# Side-chain replacements in an antibody Fv directed at RssC

The target is the sigma S regulator RssC from the Klebsiella/Raoultella group, possibly a single domain of it. Its site combines a strand near the N-terminus, partly hydrophobic loops and an arginine-bearing helix. All structures and binding outcomes described here come from computational prediction, not measurement.

Target sequence: MKWTVLNTIICPHSGVAFSSICGLRFLKFIVWYEADILLIPGESMKLYSSKVLINNKYHFFKVYNIATYSDTQWESLRERPSCPS

Starting Fv: VH: QVQLVQSGAEVKKPGSSVKVSCKASGGTFSYHAISWVRQAPGQGLEWMGWIIPSDGRTNYAQKFQGRVIITADESSNTAYMELNSLKSEDTAVYYCAKGGARNSGYYVEIFRFYFDIWGQGTMVTVSS VL: DIVLTQTPLSLPVSLGDQASISCRSSQSLLDSNGNSWLHWYLQKPGQSPKLLIYKGSALASGVPDRFSGSGSGTDFTLKISRVEAEDLGVYFCSQGVKVDSFTFGAGTKLELK

Computed backbone of the complex, before any changes:
Amino acid sequence: MKWTVLNTIICPHSGVAFSSICGLRFLKFIVWYEADILLIPGESMKLYSSKVLINNKYHFFKVYNIATYSDTQWESLRERPSCPS
Amino acid sequence: QVQLVQSGAEVKKPGSSVKVSCKASGGTFSYHAISWVRQAPGQGLEWMGWIIPSDGRTNYAQKFQGRVIITADESSNTAYMELNSLKSEDTAVYYCAKGGARNSGYYVEIFRFYFDIWGQGTMVTVSS
Amino acid sequence: DIVLTQTPLSLPVSLGDQASISCRSSQSLLDSNGNSWLHWYLQKPGQSPKLLIYKGSALASGVPDRFSGSGSGTDFTLKISRVEAEDLGVYFCSQGVKVDSFTFGAGTKLELK
Repeated sequence: MKWTVLNTIICPHSGVAFSSICGLRFLKFIVWYEADILLIPGESMKLYSSKVLINNKYHFFKVYNIATYSDTQWESLRERPSCPS
Repeated sequence: QVQLVQSGAEVKKPGSSVKVSCKASGGTFSYHAISWVRQAPGQGLEWMGWIIPSDGRTNYAQKFQGRVIITADESSNTAYMELNSLKSEDTAVYYCAKGGARNSGYYVEIFRFYFDIWGQGTMVTVSS
Repeated sequence: DIVLTQTPLSLPVSLGDQASISCRSSQSLLDSNGNSWLHWYLQKPGQSPKLLIYKGSALASGVPDRFSGSGSGTDFTLKISRVEAEDLGVYFCSQGVKVDSFTFGAGTKLELK
């Protein structure tokens, strides 16, 4: 479960972030998470249910949702991010 | 627009340490990668490391691993670079630089690593 | 480490000339989406570097359209269609493909003949 971060959008008010991530071959997802730890574009990581492994260190990581990537969905998020209040 | 203002020039002796500050004004850098880049007189640019102020994670260039410490104080919008065991070849202008991002005031989109805003530079001279 | 080789190291010009600066990377800078993570900076005398072009060809905010970037993968070019006095200085290419390794070219000095 090794992923590369492609793009990240943060809602500073709510502390929610959205990242696009890429795995083996054409596996791409969008992850919604609590921005206590940011997924930085270009980083490699391993995702677990409650933590993320970056640079051989575990960090608490709360995922709100995961969805299969689409260009349409990502561009919609980029243009008008839904930032919870 | 965010501006990065650095601390003043320093003259240091070999074997000592220097700590340079980089304060953001006109906005926050909490979610942006803040890098330190140096330039020896008449030389090119050399990346030293970066920090993410919101979570404190750092990455250092291999050349500086063990000698450089990059920190940030999110409450004061200030990043710091400390370089230890100074040598004459550490004489350089030290820049802080902010990673590229799109900031709408409502959200921040982080882009892969280019430096869109640079501080004015801090000259550090190491001489006996 | 990814090595960036700039040519020429010095480029004497007259105002109004076209100028062309090359940057070659020892490794591909292309990501899986077709973006090339090569950037261009201008450092004017006595000033800090300023971003001109990012991701090979995108102009930074406030950069005049007489600047253009092209290339992909390993070979990149910065062009100035008509050099103005404010364009004089040292041009650096840089790459940011890996989060723990950033490198710069040695620079190209654009100067008057």

Numbering is sequential along each chain, not by an antibody scheme. Initially, heavy-chain CDR3 pairs with the backbone of target Thr8 and Ile10, while heavy-chain CDR1 and CDR2 cover the loops around target Pro12, Leu38 and Ile40.

## Heavy-chain Trp50→Val + Val108→Thr

With Trp50→Val + Val108→Thr in place, the binder is predicted to fall far short of the starting design. Heavy-chain Trp50 grazes target Glu43, and heavy-chain Val108 shares a backbone hydrogen bond with target Ile10. The variant cannot be placed reliably, perhaps because of lost aromatic bulk or added polarity.

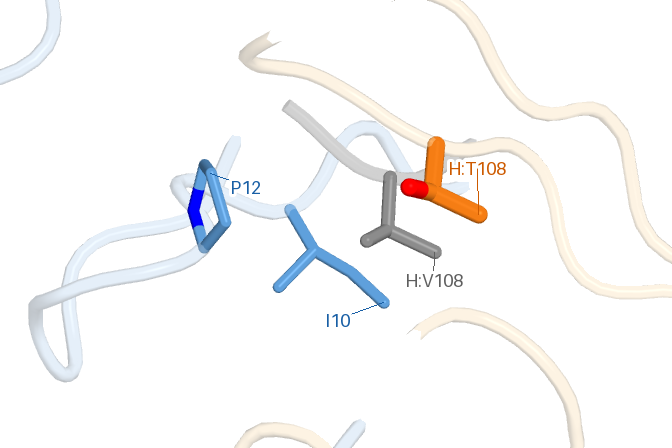
Heavy-chain Val108→Thr beside target Ile10 and Pro12, with the old side chain gray, the new one orange and target residues blue. The close-ups each come from a single predicted structure, whose polar contacts are dashed; some don't hold up in repeat predictions, and the text doesn't count them.

## Heavy-chain Tyr31→Met + Phe113→Arg

Once Tyr31→Met + Phe113→Arg is introduced, binding is expected to drop sharply. The tyrosine covers target Ile10, Pro12 and Leu38, and the phenylalanine meets target Ile40. No dependable complex emerges, suggesting that this nonpolar surface needs one or both rings.

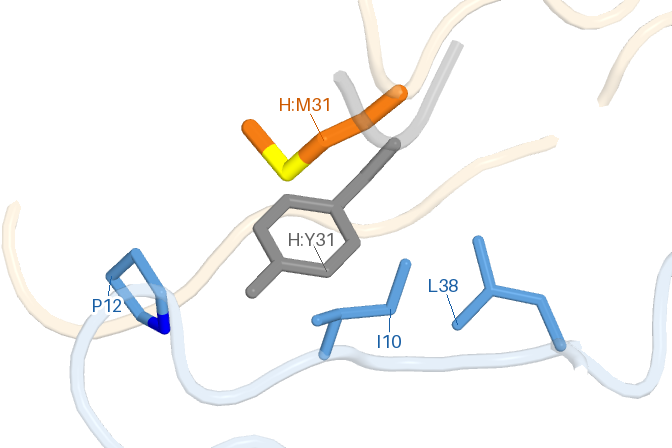
Heavy-chain Tyr31→Met with target Ile10, Pro12 and Leu38.

## Heavy-chain Ile52→Tyr + Asp55→Phe

There is reason to expect that Ile52→Tyr + Asp55→Phe leaves binding about level. Heavy-chain Tyr52 keeps target Ile40 and adds Leu38. Heavy-chain Phe55 exchanges contact with target Ile37 and a hydrogen bond to the Leu38 backbone for packing against Ile10 and Leu38. Gains and losses may cancel, and the starting design stays.

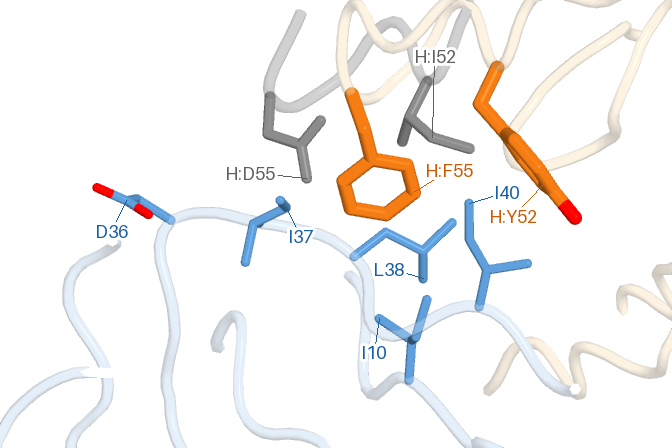
Heavy-chain Ile52→Tyr + Asp55→Phe with target Ile10, Ile37, Leu38 and Ile40.

## Heavy-chain Asp55→Ser + Arg57→Ile

Carrying Asp55→Ser + Arg57→Ile, the binder is predicted to trail the starting design badly. Both original residues hydrogen-bond to the target Leu38 backbone, and the arginine forms a salt bridge with target Glu43. Isoleucine's side chain can do neither, which may explain the uncertain placement.

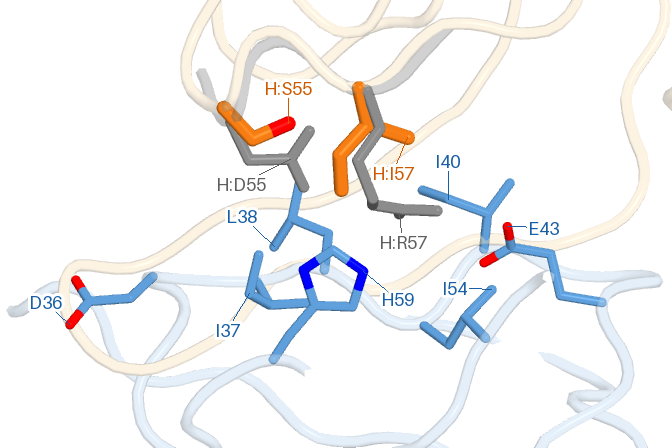
Overlay of heavy-chain Asp55→Ser + Arg57→Ile with target Leu38, Glu43 and His59.

## Heavy-chain Ile110→Ser + Arg112→Asn

After Ile110→Ser + Arg112→Asn, binding is expected to decrease greatly. The isoleucine lies against target Thr8, Ile10 and Pro41, and the arginine against Pro41. The variant has no clear binding mode; small, polar serine plausibly underfills this patch, although neither replacement is tested alone.

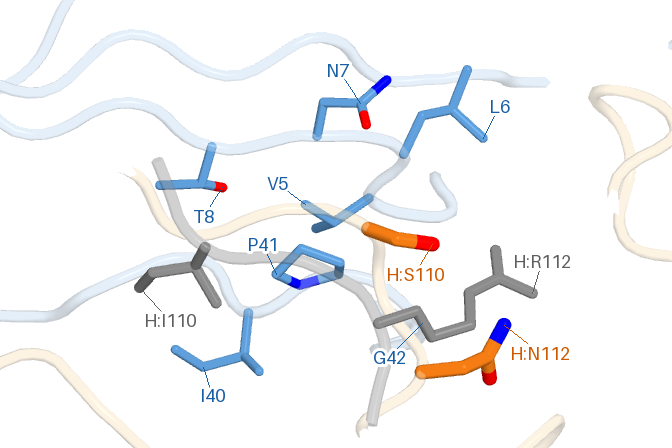
Overlay of heavy-chain Ile110→Ser + Arg112→Asn with target Thr8, Ile40 and Pro41.

## Light-chain Asn33→Glu + Val99→Lys

Predictions suggest that Asn33→Glu + Val99→Lys makes binding much weaker. The asparagine hydrogen-bonds to target Lys28, and the valine rests on target Gly42 and Glu43. Although both new charges look complementary, no reliable complex forms, possibly because the longer side chains fit poorly.

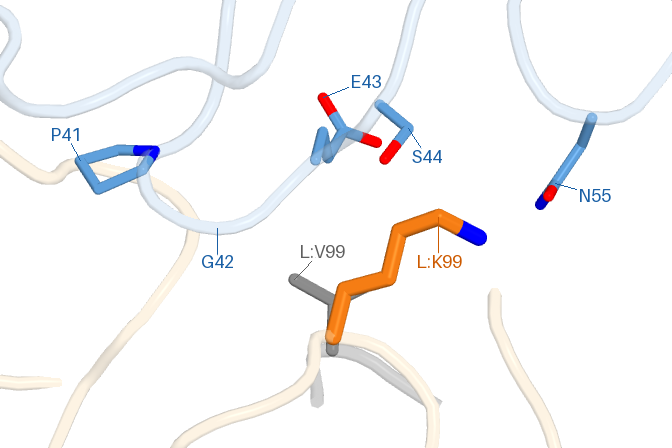
Overlay of light-chain Val99→Lys with target Gly42 and Glu43.

## Heavy-chain Arg102→Val + Arg112→Asn + light-chain Trp37→Arg

With Arg102→Val + Arg112→Asn + Trp37→Arg in place, the binder is predicted to outbind the starting design. Heavy-chain Val102 gives up a hydrogen bond to the target Arg78 backbone but removes a positive charge beside that arginine, probably easing repulsion. Heavy-chain position 112 shifts from target Pro41 to Ile40, and light-chain Arg37 newly brushes target Gly42. No single replacement can be credited, and all three are carried forward.

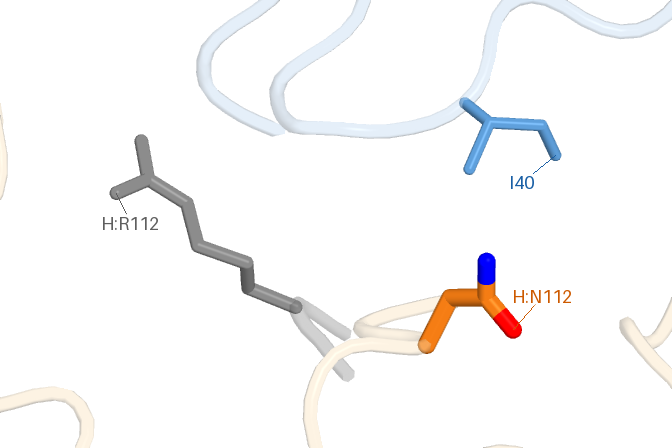
Overlay of heavy-chain Arg112→Asn with target Ile40.

## Heavy-chain Val108→Ile + Phe111→Thr

Once Val108→Ile + Phe111→Thr is added, binding is expected to rise above the best design so far. Isoleucine preserves the backbone bond to target Ile10 and the packing against Ile10 and Pro12, perhaps filling the space better. Threonine, like phenylalanine, only skims target Pro41, while heavy-chain Tyr31 regains target Pro12. Both replacements are kept.

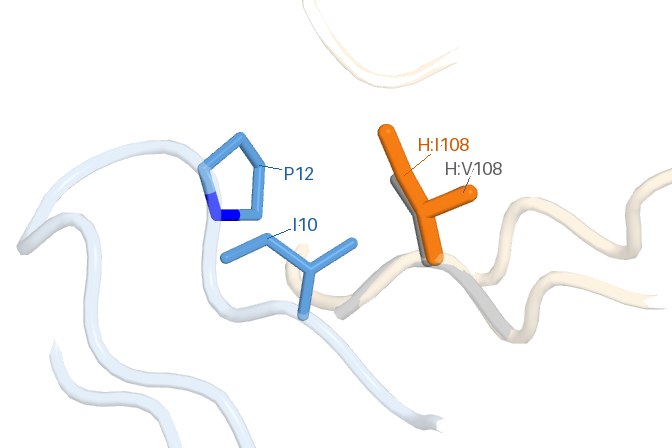
Heavy-chain Val108→Ile with target Ile10 and Pro12.

## Heavy-chain Ser54→Arg + Glu109→Gly + light-chain Asn33→Phe

There is reason to expect that Ser54→Arg + Glu109→Gly + Asn33→Phe weakens binding severely. Beforehand, the serine grazes target Asp36, the glutamate forms a salt bridge with target Arg78, and the asparagine bonds to the target Leu6 backbone. Losing these polar links may be why the variant finds no convincing position.

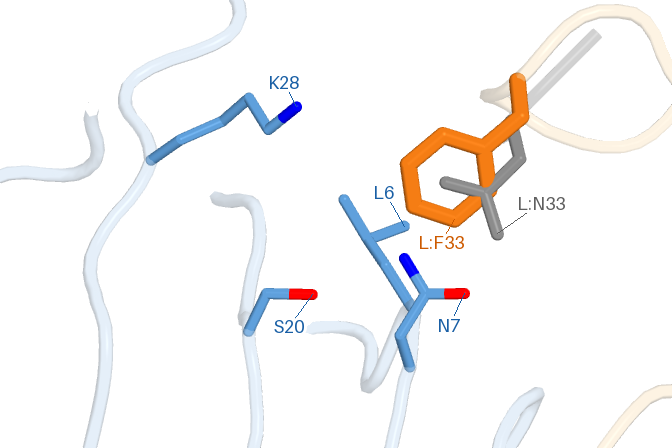
Overlay of light-chain Asn33→Phe with target Leu6 and Lys28.

## Heavy-chain Tyr31→Arg + Arg57→Thr + Tyr107→Lys

With Tyr31→Arg + Arg57→Thr + Tyr107→Lys, modelled binding falls far below the best design so far. The replacements remove the salt bridge to target Glu43 and two packed rings, one against target Ile9, Arg78 and Cys83. The new contacts are unresolved, but lysine could be repelled by target Arg78.

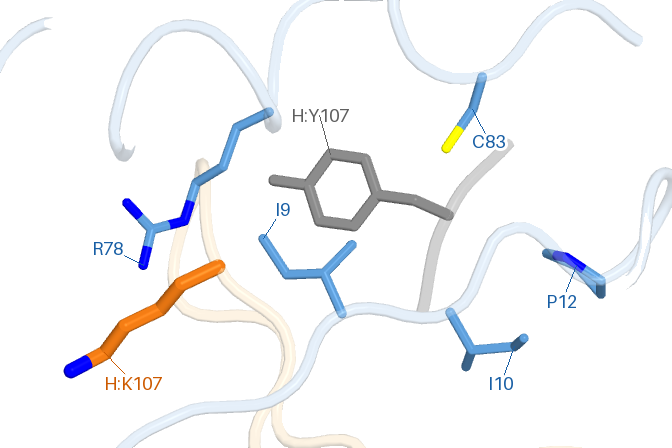
Overlay of heavy-chain Tyr107→Lys with target Ile9, Arg78 and Cys83.

## Heavy-chain Tyr106→Lys + Phe113→Asp

In the Tyr106→Lys + Phe113→Asp variant, binding is expected to decline steeply. Lysine loses the tyrosine's packing against target Glu79 and Arg80, only brushing Cys11, Pro12 and Cys83. Aspartate loses the phenylalanine's contact with target Pro41. Charged groups seem poor substitutes for one or both rings.

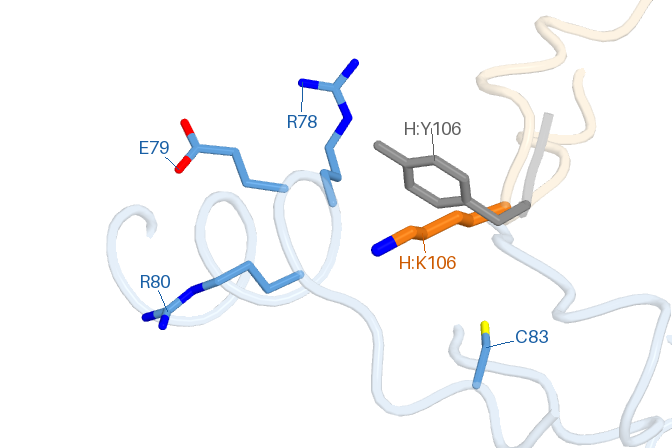
Heavy-chain Tyr106→Lys with target Glu79, Arg80 and Cys83.

## Heavy-chain Tyr31→Leu + light-chain Ser32→Thr

Predictions indicate that Tyr31→Leu + Ser32→Thr makes binding weaker. Leucine keeps target Ile10 but loses Pro12 and Leu38, and heavy-chain Asp55 loses its hydrogen bond to the target. Light-chain position 32 grazes target Leu6 either way, so the smaller leucine is the likelier cause.

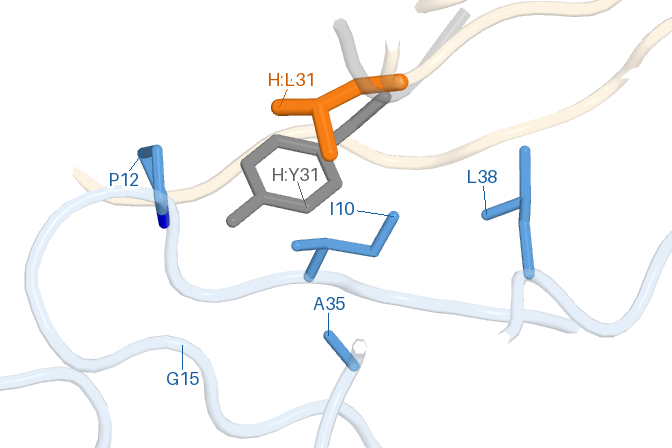
Heavy-chain Tyr31→Leu with target Ile10, Pro12 and Leu38.

## Heavy-chain Asn112→Ala + light-chain Lys98→Arg

With Asn112→Ala + Lys98→Arg in place, the binder is predicted to surpass the best design so far. Alanine releases target Ile40 and skims Pro41, while arginine gains a faint contact with target Gly42. The benefit may be indirect: heavy-chain Trp50, Ile52 and Arg57 gain packing against target Ile40, Leu38 and Ile37, respectively. Both replacements are retained.

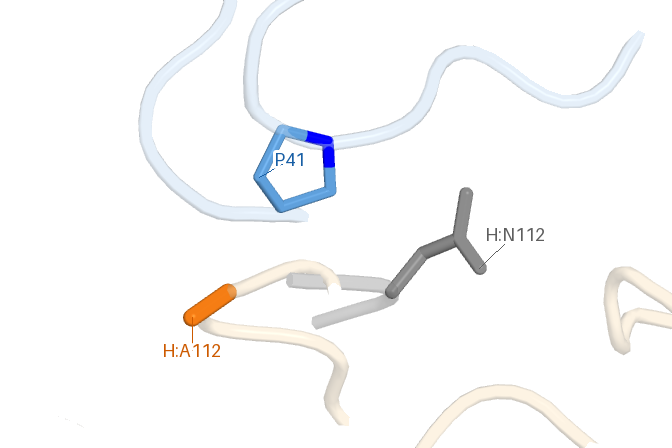
Overlay of heavy-chain Asn112→Ala with target Pro41.

## Heavy-chain Tyr106→Gly + Ile110→Leu + light-chain Asp31→Trp

Once Tyr106→Gly + Ile110→Leu + Asp31→Trp is introduced, binding is expected to fall sharply. The tyrosine engages target Arg78 and Arg80, the isoleucine engages target Thr8, Ile10 and Pro41, and the aspartate has no stable partner. The complex becomes uncertain. Leucine may suit strand pairing less than β-branched isoleucine, or tryptophan may crowd the interface.

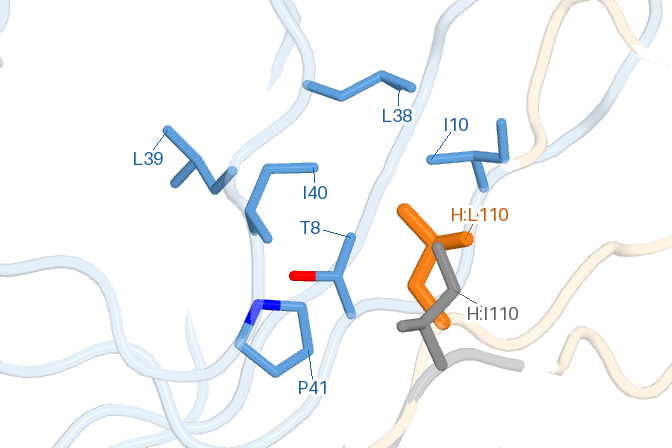
Heavy-chain Ile110→Leu with target Thr8, Ile10 and Pro41.

## Heavy-chain Tyr106→Gly + Tyr107→Met + light-chain Val99→Ala

There is reason to expect that Tyr106→Gly + Tyr107→Met + Val99→Ala hardly changes binding. Glycine loses target Arg78 and Arg80, while methionine keeps target Ile9 and trades Arg78 for Cys11 and Cys83. Alanine loses target Ile40 but gains a backbone bond with Gly42, possibly compensating. The variant is not adopted, but it suggests that glycine alone does not explain the preceding loss.

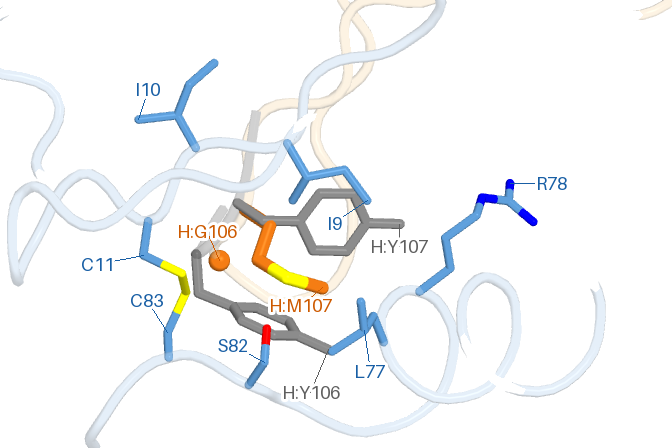
Heavy-chain Tyr106→Gly + Tyr107→Met with target Ile9, Cys11, Arg78 and Cys83.

## Heavy-chain Tyr31→Phe + Glu109→Met + light-chain Arg98→Thr

With Tyr31→Phe + Glu109→Met + Arg98→Thr, the binder is predicted to underperform the best design so far. Phenylalanine loses target Leu38, and threonine loses the faint contact with target Gly42. Methionine lies against target Ile9 and Arg78 but cannot form the salt bridge, a plausible part of the cost.

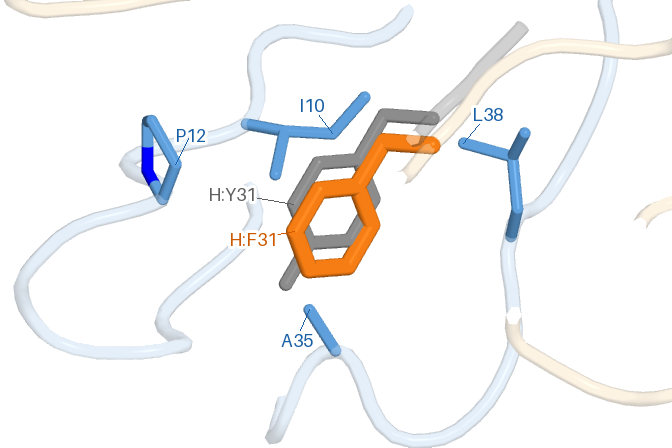
Heavy-chain Tyr31→Phe with target Ile10, Pro12 and Leu38.

## Heavy-chain His32→Tyr + Tyr107→Met

After His32→Tyr + Tyr107→Met, binding is expected to stay about level. Heavy-chain position 32 makes no lasting contact in either form. Methionine reproduces the packing against target Ile9 and Arg78, suggesting that a ring is dispensable here. Neither replacement is kept.

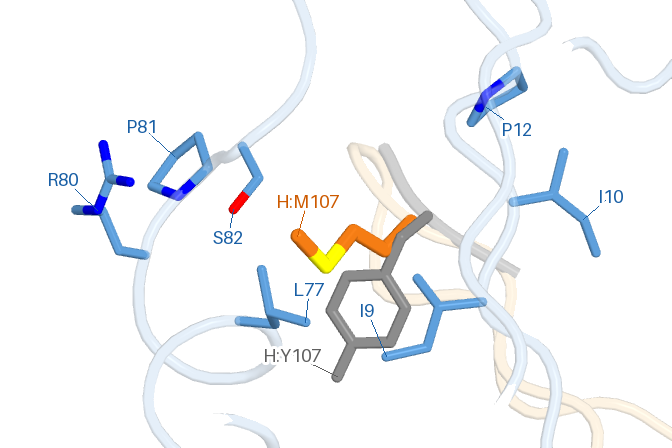
Heavy-chain Tyr107→Met with target Ile9, Pro12 and Leu77.

## Heavy-chain Asp55→Ser + light-chain Val97→Leu

Predictions suggest that Asp55→Ser + Val97→Leu makes binding neither appreciably stronger nor weaker. Serine keeps target Ile37 and exchanges the Leu38 hydrogen bond for a backbone bond with Asp36. Leucine, like valine, only grazes target Gly42. The variant is not adopted, but its tolerance of serine points to heavy-chain Arg57→Ile as the likelier cause of that earlier pair's loss.

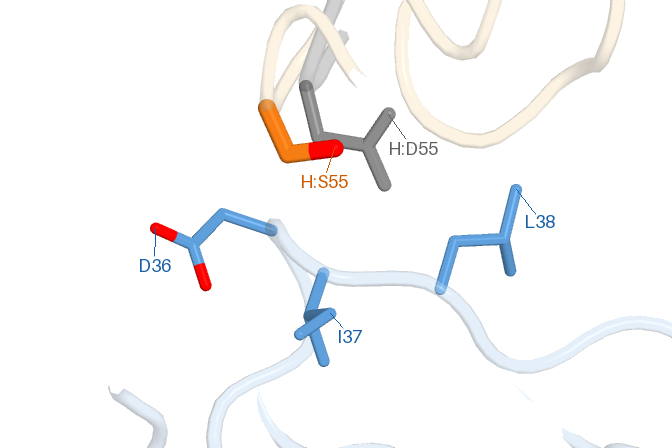
Heavy-chain Asp55→Ser with target Asp36, Ile37 and Leu38.

## The resulting design and what the target favors

The best design overall carries heavy-chain Arg102→Val + Val108→Ile + Phe111→Thr + Arg112→Ala and light-chain Trp37→Arg + Lys98→Arg. It is predicted to bind far better than the starting design, with a confidently modelled interface.

Final Fv: VH: QVQLVQSGAEVKKPGSSVKVSCKASGGTFSYHAISWVRQAPGQGLEWMGWIIPSDGRTNYAQKFQGRVIITADESSNTAYMELNSLKSEDTAVYYCAKGGAVNSGYYIEITAFYFDIWGQGTMVTVSS VL: DIVLTQTPLSLPVSLGDQASISCRSSQSLLDSNGNSRLHWYLQKPGQSPKLLIYKGSALASGVPDRFSGSGSGTDFTLKISRVEAEDLGVYFCSQGVRVDSFTFGAGTKLELK

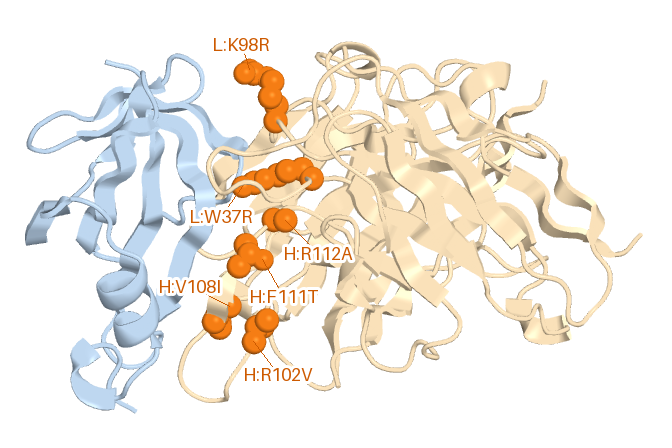
The final complex, with the target pale blue, the binder pale orange and side chains that differ from the start as orange spheres.

The predictions favor a heavy-chain CDR3 that pairs with the target strand, with β-branched hydrophobic residues at 108 and 110 and a glutamate at 109 facing target Arg78. They also favor heavy-chain Tyr31 across target Ile10, Pro12 and Leu38, heavy-chain Phe113 against target Ile40, and heavy-chain Arg57 bridging to target Glu43. On the light chain, compact, neutral residues appear to suit positions 33 and 99.

Heavy-chain positions 55 and 107 seem more permissive, accepting serine or phenylalanine at the first and methionine at the second, and a small residue suffices at heavy-chain 112. Because the replacements come in groups, these preferences remain inferences. The predictions argue against exchanging packed aromatic rings for charged groups, breaking either salt bridge, and placing positive charge beside target Arg78.